# Designing a minibinder for an Aspergillus protein

The target was the Up-regulated in Daf-2 domain-containing protein from Aspergillus.

Target sequence: MLIFLGKLNYPPYATNELFAVIFSNNMQQGEKVAVILQWTRDGAGQPKANSFAQGSVDKAVITSTGEKEIEFFYGDRETTYYWYKGTQSGSNLTLSMFNNKGEEVVKKIELLATYY

Starting binder sequence: SKELIKKLKKLIKKFAKIMLELKEAREKGESKEVLIDLLNEAAKVILSYMKLFQKLRAEGDKKVKKYRKELVKVVEELMEIYDELQ

This is the structural model for those sequences.
Amino acid sequence: MLIFLGKLNYPPYATNELFAVIFSNNMQQGEKVAVILQWTRDGAGQPKANSFAQGSVDKAVITSTGEKEIEFFYGDRETTYYWYKGTQSGSNLTLSMFNNKGEEVVKKIELLATYY
Amino acid sequence: SKELIKKLKKLIKKFAKIMLELKEAREKGESKEVLIDLLNEAAKVILSYMKLFQKLRAEGDKKVKKYRKELVKVVEELMEIYDELQ
């Protein structure tokens, strides 16, 4: 299990809120992913946001530089509003967040591993 | 520091209490909304634990391995309960 913690800044919905990403194994394609997120705003037709949801790893590839490229989502793919693409290097995970229209709505979410 | 460890222990107890409340509510046939609210409360406790755990690790505390094992255990329990509610 790999556990990453950082902050999401996606105003007005999340203003520097804690953001955790949990991989059930070693970030392999098809493995389970859990996300913990606190939404700041709930008045824009999003009442209390789920602080916990699960999805899966869509892509995991080791690059020629030894970094891991990863893509994952959380929730139901047919109703999923967000998905993530990024790179893992050692203890660092850097992500971009995309909406269901494929637009990059948050860039450079930085997370640190909580293992050791 | 002893203060961080005291806080981590309190968060584990709080998590266990919320998970017991969730299991009891499920047995009583409470609504899925009630069960999800309890699951989200437990998830918030885990976020607080992770934040304090990173501070404990940064201090180089020799008990880091113990409290990492506790973190993994509570995350696994939360993920299992979430799957059961689906």
């Amino acid at each position: 299990m790999l556990i990453f913690l950082g902050k999401l800044n996606y105003p007005p919905y999340a203003t520097n809120e804690l953001f955790a990403v949990i991989f059930s194994n070693n970030m392999q394609q098809g493995e389970k992913v859990a996300v913990i997120l606190q939404w700041t705003r709930d008045g824009a037709g999003q009442p209390k946001a789920n602080s916990f949801a699960q999805g899966s790893v869509d892509k995991a590839v080791i690059t020629s530089t030894g970094e891991k490229e990863i893509e994952f989502f959380y929730g139901d793919r047919e109703t999923t509003y967000y998905w993530y693409k990024g790179t893992q290097s050692g203890s660092n995970l850097t992500l971009s967040m995309f909406n269901n229209k494929g637009e990059e709505v948050v860039k450079k979410i930085e997370l640190l591993a909580t293992y050791y | 520091s002893k203060e961080l460890i005291k806080k981590l222990k309190k968060l584990i107890k709080k998590f266990a209490k919320i998970m017991l409340e969730l299991k009891e509510a499920r047995e009583k046939g409470e609504s899925k909304e009630v069960l999800i609210d309890l699951l989200n409360e437990a998830a918030k406790v885990i976020l607080s634990y992770m934040k304090l755990f990173q501070k404990l690790r940064a201090e180089g505390d020799k008990k880091v391995k113990k409290y990492r094992k506790e973190l993994v255990k509570v995350v696994e329990e939360l993920m299992e309960i979430y799957d059961e509610l689906q």

All structures and binding outcomes here came from computational prediction, and none was measured.

## The ends of the target chain

The first variant changed the binder from R to Q at position 57, L to F at position 71 and D to N at position 83, and the predicted call was far worse. In the starting design, R57 hydrogen-bonded to the backbone of target A113 and Y115, L71 lay against target I3, and D83 formed a salt bridge with target K32. The variant could not be placed reliably on the target, so no single change could be blamed. The starting sequence remained the working design.

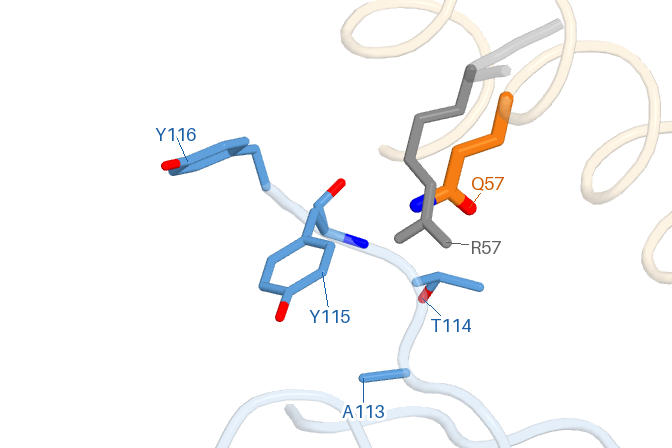
R to Q at position 57, with the old side chain in gray, the new one in orange, and target A113, T114, Y115 and Y116 in blue. The close-ups each come from a single predicted structure, whose polar contacts are dashed; the text follows the consensus of the predictions, so the two can differ.

For R to S at position 68, the computed verdict was destabilizing for binding. The arginine had hydrogen-bonded to the backbone of target M1 and rested on target Y115, linking both ends of that chain. Serine met only target Y116, through packing and a backbone hydrogen bond. It was probably too short to span the two ends, and R68 stayed.

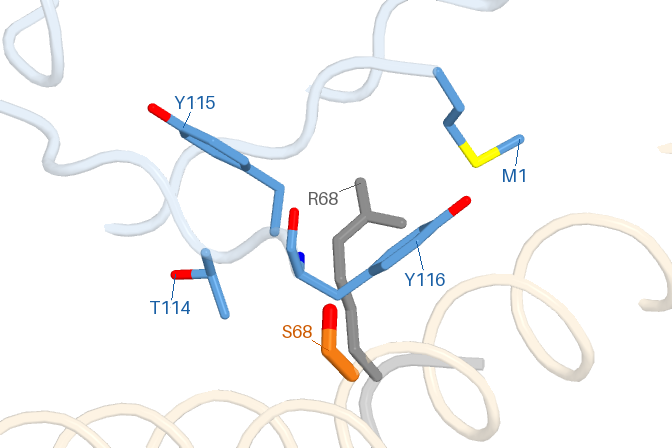
R to S at position 68, near target M1, T114, Y115 and Y116.

## The target's strands

When L to F at position 47 and E to Q at position 76 were modeled together, the complex was destabilized. Phenylalanine kept the leucine's contacts with target L18, I36 and Q38 and added target N50, while Q76 settled against target M1. However, binder I46 lost its contact with target I36. The larger ring may have disturbed the neighboring packing, though its effect was not isolated. Neither change was kept.

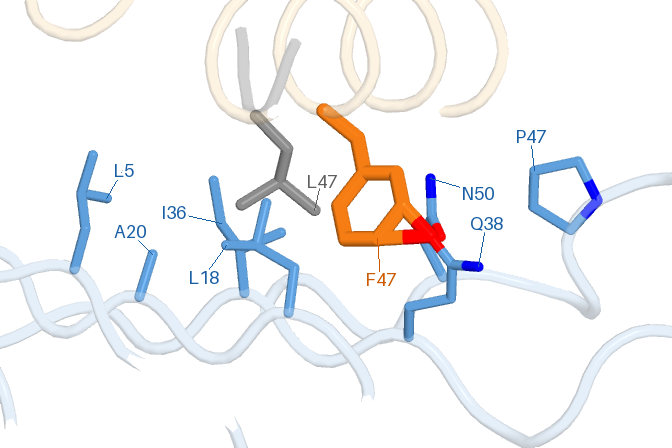
L to F at position 47, among target L18, I36, Q38 and N50.

The pairing of L to I at position 78 with M to F at position 79 was annotated as strongly reducing predicted affinity. Both original residues had touched target F52, and M79 also lay against target K32 and A34. No dependable model of the new complex emerged. A branch close to the helix backbone, or a rigid ring in place of flexible methionine, could have spoiled the fit.

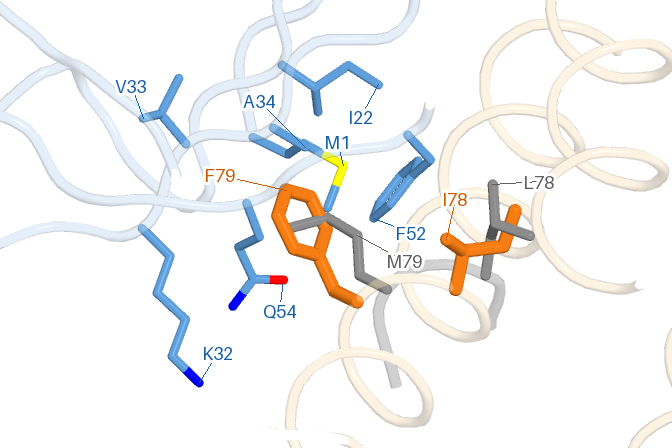
M to F at position 79 and L to I at position 78, facing target K32, A34, F52 and Q54.

Binding was evaluated for E to V at position 76, L to M at position 78 and D to E at position 83, which together were predicted to hurt it. Each position kept its role: V76 grazed target M1, M78 lay on target F52, and E83 paired with target K32. Elsewhere, binder R57 gained a hydrogen bond to the backbone of target T114 and binder V72 reached target M1, but binder L39 left target F52. That loss may have outweighed the gains, and the set was dropped.

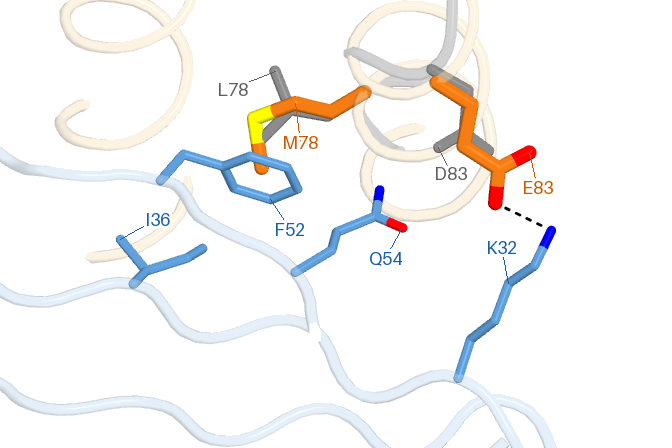
D to E at position 83 and L to M at position 78, with target K32, I36, F52 and Q54.

For L to T at position 47 alone, the predicted call was worse. Threonine still touched target L18 and Q38 and made a hydrogen bond to target N50. Yet target I36 lost contact with binder positions 43, 46 and 47, and binder N40 lost its hydrogen bond to the backbone of target F52. The new polar contact apparently did not repay the lost hydrophobic packing.

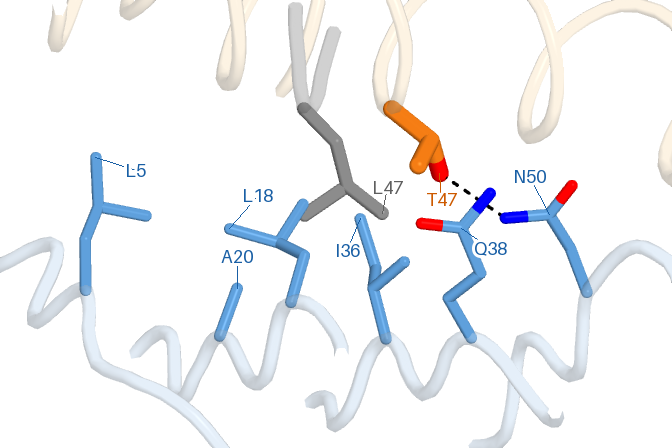
L to T at position 47, beside target L18, I36, Q38 and N50.

The next variant combined V to A at position 64 with D to E at position 83, and its computed verdict was stabilizing for binding. Position 64 only brushed target Y116 before and after. Glutamate, one carbon longer than aspartate, kept the salt bridge to target K32 and also packed against it, while binder R57 gained packing with target Y115. The extra reach may have helped, but E83 had also appeared in a poorer variant and could not be credited alone. Both changes entered the working design.

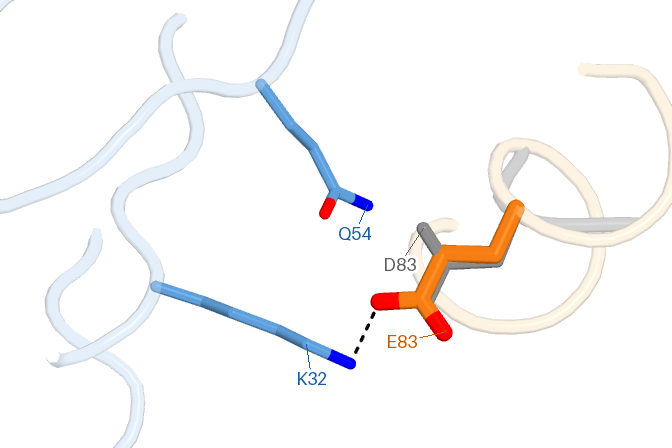
D to E at position 83, with target K32 and Q54.

## Packing along binder helices 2 and 3

When L to W at position 71 was modeled, the complex was greatly destabilized. Leucine had sat against target I3, whereas the tryptophan variant found no trustworthy placement. The earlier variant containing F71 had behaved likewise, which suggested too little room here for an aromatic ring.

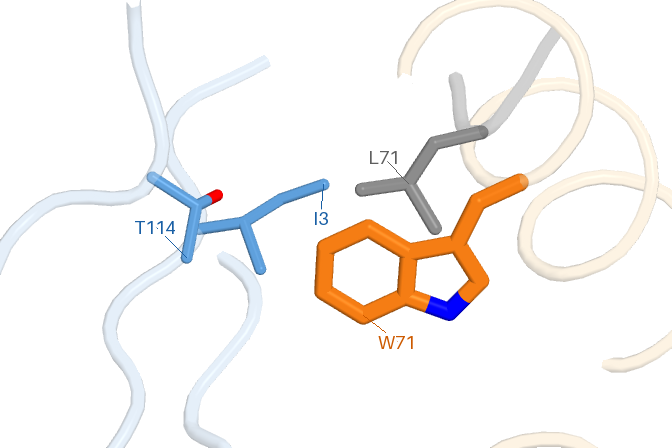
L to W at position 71, near target I3 and T114.

The annotation for F to Y at position 53 with Y to A at position 82 was a large loss of predicted affinity. The ring at 53 still rested on target T114. In helix 3, Y82 had covered target F52, A53 and Q54, but alanine reached only F52, and binder E83 stopped packing against target K32. Removing the broad tyrosine surface was the likelier cause, although the changes were not separated.

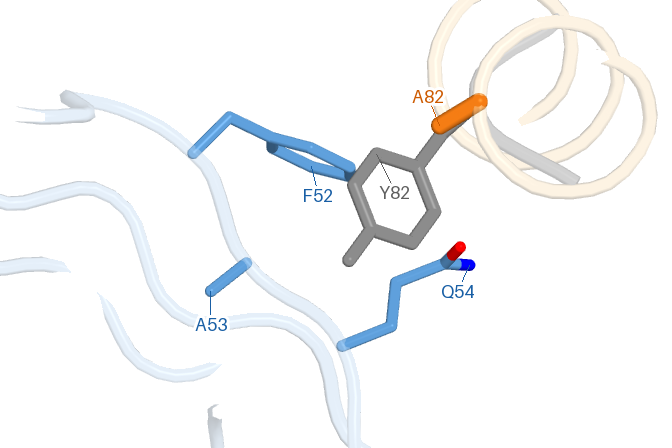
Y to A at position 82, opposite target F52, A53 and Q54.

Binding was evaluated for L to I at position 39, L to F at position 47 and Y to W at position 82, which were predicted to hurt it badly. In the working design, L39 met target F52, L47 met target L18 and I36, and Y82 lay along target residues 52 to 54. All the replacements were hydrophobic, so shape may have been the problem, but the modeled complex was too uncertain to say.

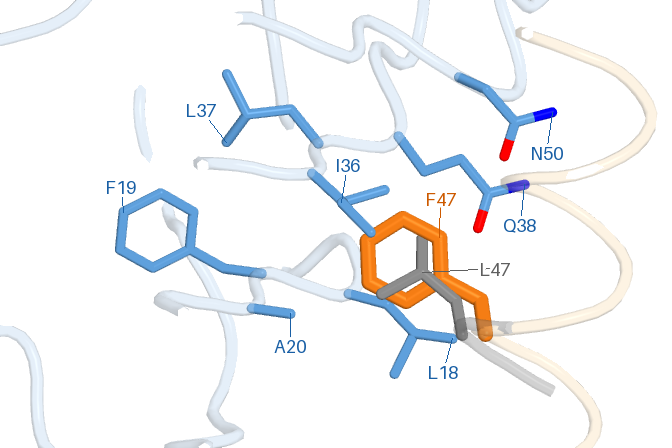
L to F at position 47, with target L18, A20, I36, Q38 and N50.

For I to W at position 46 with Y to L at position 82, the predicted call was far worse. Tryptophan kept target I36 and spread onto target I3, A20 and I22, while binder M50 lost target I22 and gained target T114. Leucine at 82 touched the same residues as tyrosine had. Crowding at 46 or a smaller surface at 82 could have been responsible. Touching more of the target did not ensure a better prediction.

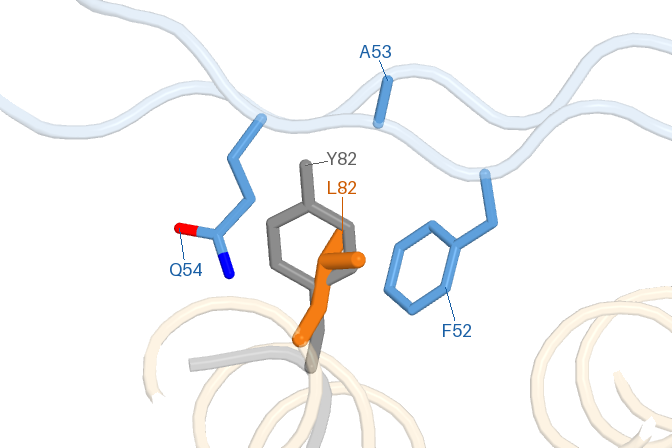
Y to L at position 82, alongside target F52, A53 and Q54.

A variant with L to A at both positions 39 and 47 received a computed verdict of strongly destabilizing. A39 no longer held target F52, and A47 only skimmed target L18 and I36. Binder I46 also lost target I36, and binder N40 lost packing with target N50 and its hydrogen bond to target F52. New contacts from binder M50 and K51 did not compensate, suggesting that one or both leucines helped seat helix 2.

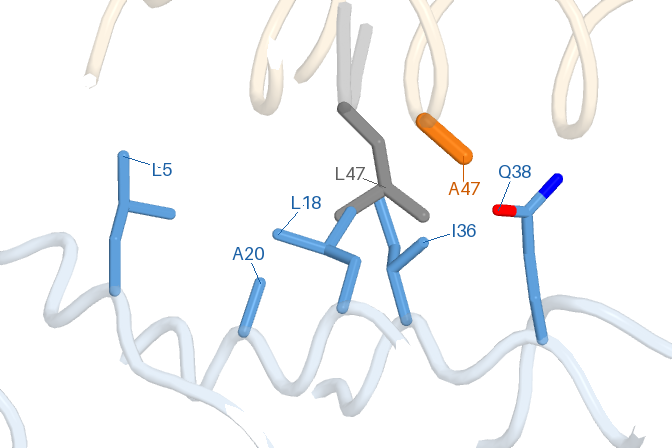
L to A at position 47, over target L18, A20, I36 and Q38.

## Around target I3, L5 and T114

When F to H at position 53 was modeled, the complex was destabilized. Phenylalanine had leaned on target T114, which the smaller, more polar histidine scarcely reached. That reduced packing was a plausible cause, and the working design kept F53.

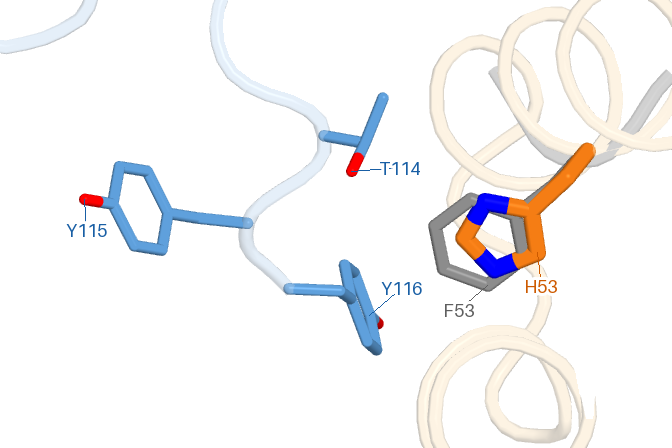
F to H at position 53, near target T114, Y115 and Y116.

The annotation for R to F at position 68 was a gain in predicted affinity. Arginine had hydrogen-bonded to the backbone of target M1 and T114 and touched target Y115 and Y116. Phenylalanine gave up those bonds, kept both tyrosines and added packing with target I3 and T114. Taken with the serine result, this suggested that the site rewarded a side chain large enough to reach both ends of the target chain, with no need for a charge. F68 was carried forward.

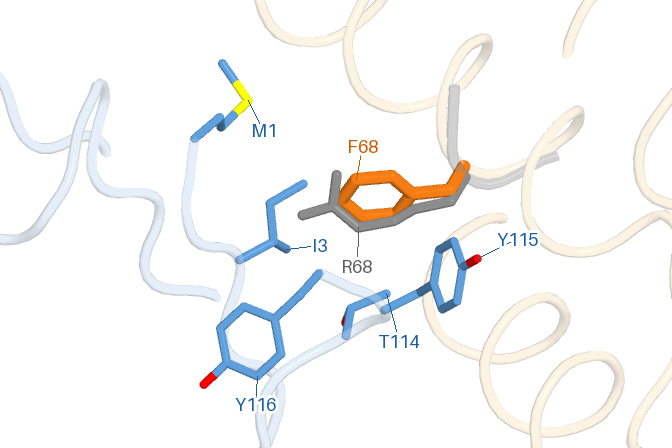
R to F at position 68, among target M1, I3, T114, Y115 and Y116.

Binding was evaluated for M to I at position 50, K to Y at position 51 and F to N at position 53, which together were predicted to help it. Isoleucine kept target I3 and L5 but released target A20 and I22. Tyrosine packed against target L5 and L18, which lysine had only grazed, while asparagine lost the packing of F53 with target T114 and Y115. Binder L47 picked up target A20, and binder Q54 and R57 gained hydrogen bonds to the backbone of target L112 and T114, respectively, though binder F68 lost target Y116.

A ring over the target's leucines may have offset the lost contacts, but no change was tested alone, so N53 was not necessarily helpful itself. All three joined the working design.

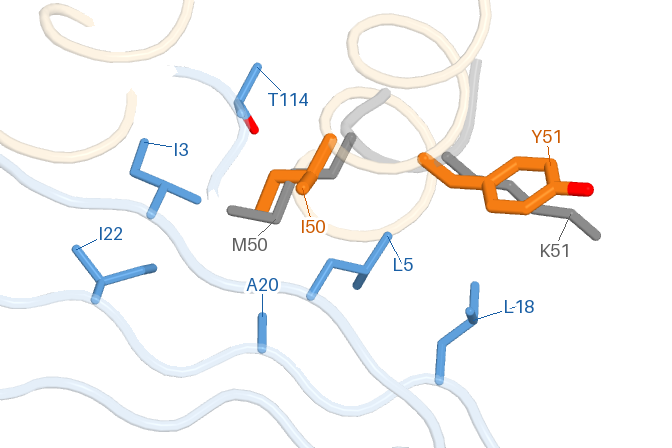
M to I at position 50 and K to Y at position 51, facing target I3, L5, L18, A20 and I22.

## Polar groups across the interface

For N to K at position 40, the predicted call was no real difference. Asparagine had packed against target N50 and hydrogen-bonded to the backbone of target N50 and F52. With lysine, only a backbone hydrogen bond with target N50 remained. The asparagine's other contacts therefore seemed dispensable, but without a gain the working design kept N40.

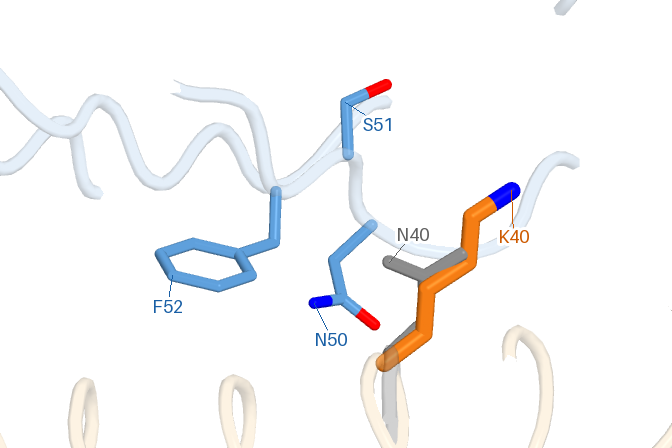
N to K at position 40, beside target N50, S51 and F52.

The computed verdict on E to Q at position 83 was roughly neutral for binding. Glutamine replaced the salt bridge to target K32 with a hydrogen bond and preserved the packing. Because the two side chains are similar in length, reach appeared to matter more than charge here. E83 stayed.

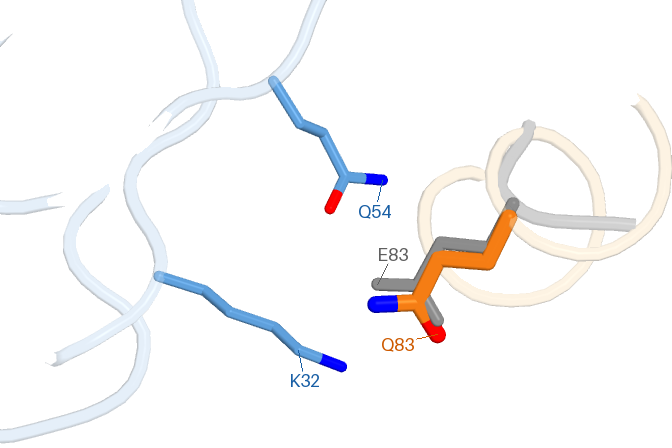
E to Q at position 83, with target K32 and Q54.

When R to E at position 57, K to M at position 65 and L to N at position 71 were modeled, the complex was severely destabilized. E57 lost the arginine's hydrogen bond to target T114 and its packing with target T114 and Y115. M65 lost the lysine's packing and backbone hydrogen bond with target Y115, and N71 did not hold target I3. Binder L39 and N40 also lost packing farther away. The grip on both ends of the target chain probably loosened, though the share of each change was unknown. None was kept.

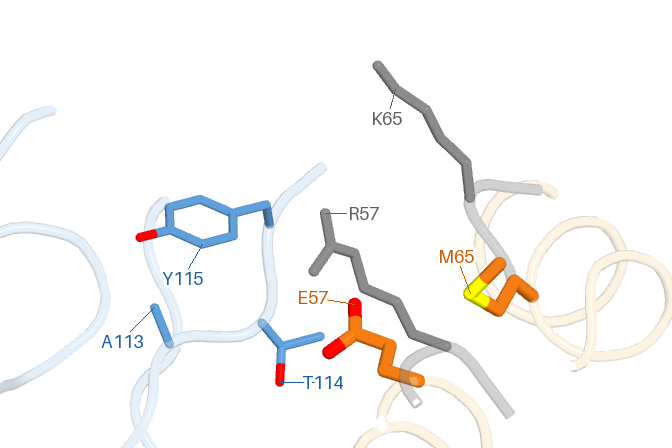
R to E at position 57 and K to M at position 65, near target A113, T114 and Y115.

The annotation for Y to F at position 51 was essentially unchanged predicted affinity. Either ring lay against target L5 and L18, suggesting that the hydroxyl added little. Binder L47 lost target Q38, as it had in the other neutral variants, at no evident cost. Y51 was retained.

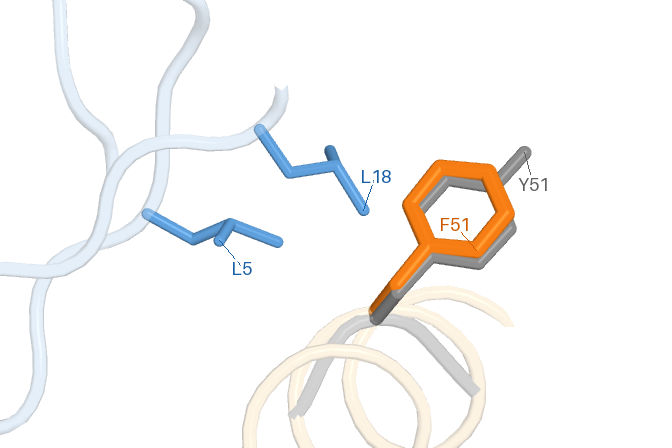
Y to F at position 51, with target L5 and L18.

## The whole interface

The best design carried M to I at position 50, K to Y at position 51, F to N at position 53, V to A at position 64, R to F at position 68 and D to E at position 83. It was predicted to bind far better than the start, and its interface was modeled with confidence.

Final binder sequence: SKELIKKLKKLIKKFAKIMLELKEAREKGESKEVLIDLLNEAAKVILSYIYLNQKLRAEGDKKAKKYFKELVKVVEELMEIYEELQ

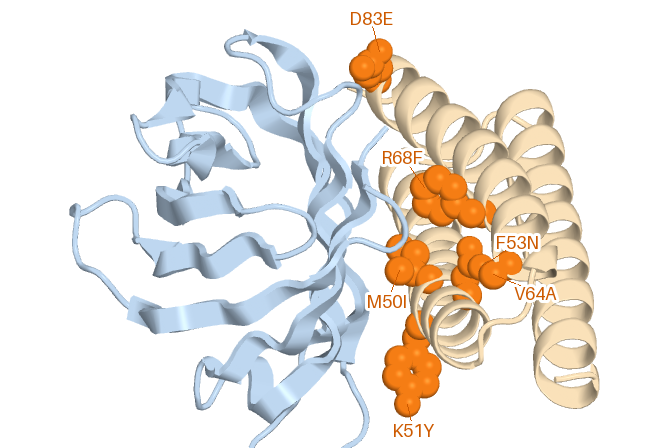
The final complex, with the target in pale blue, the binder in pale orange, and side chains that differ from the start as orange spheres.

The predictions favored a binder that laid a closely fitted hydrophobic face across the target's strands. On helix 2, this meant L39 on target F52, A43 and I46 on target I36, leucine at 47 on target L18 and I36, and I50 on target I3 and L5. Either tyrosine or phenylalanine served at 51. On helix 3, it meant L71 on target I3, V75 on target M1 and I22, and L78, M79 and Y82 along target residues 52 to 54. The clearest single gain came from phenylalanine at 68, between target I3 and the target's C-terminal residues.

Among polar residues, the favored design kept Q54, R57 and K65 against the target's C-terminal stretch. Position 83 accepted glutamate or glutamine beside target K32, and position 40 accepted asparagine or lysine.

As single changes, the predictions disfavored threonine at 47, histidine in place of phenylalanine at 53, serine at 68 and especially tryptophan at 71. Combined changes argued, less directly, against enlarging 46, resizing 47, or replacing L39, R57, L78, M79 or Y82.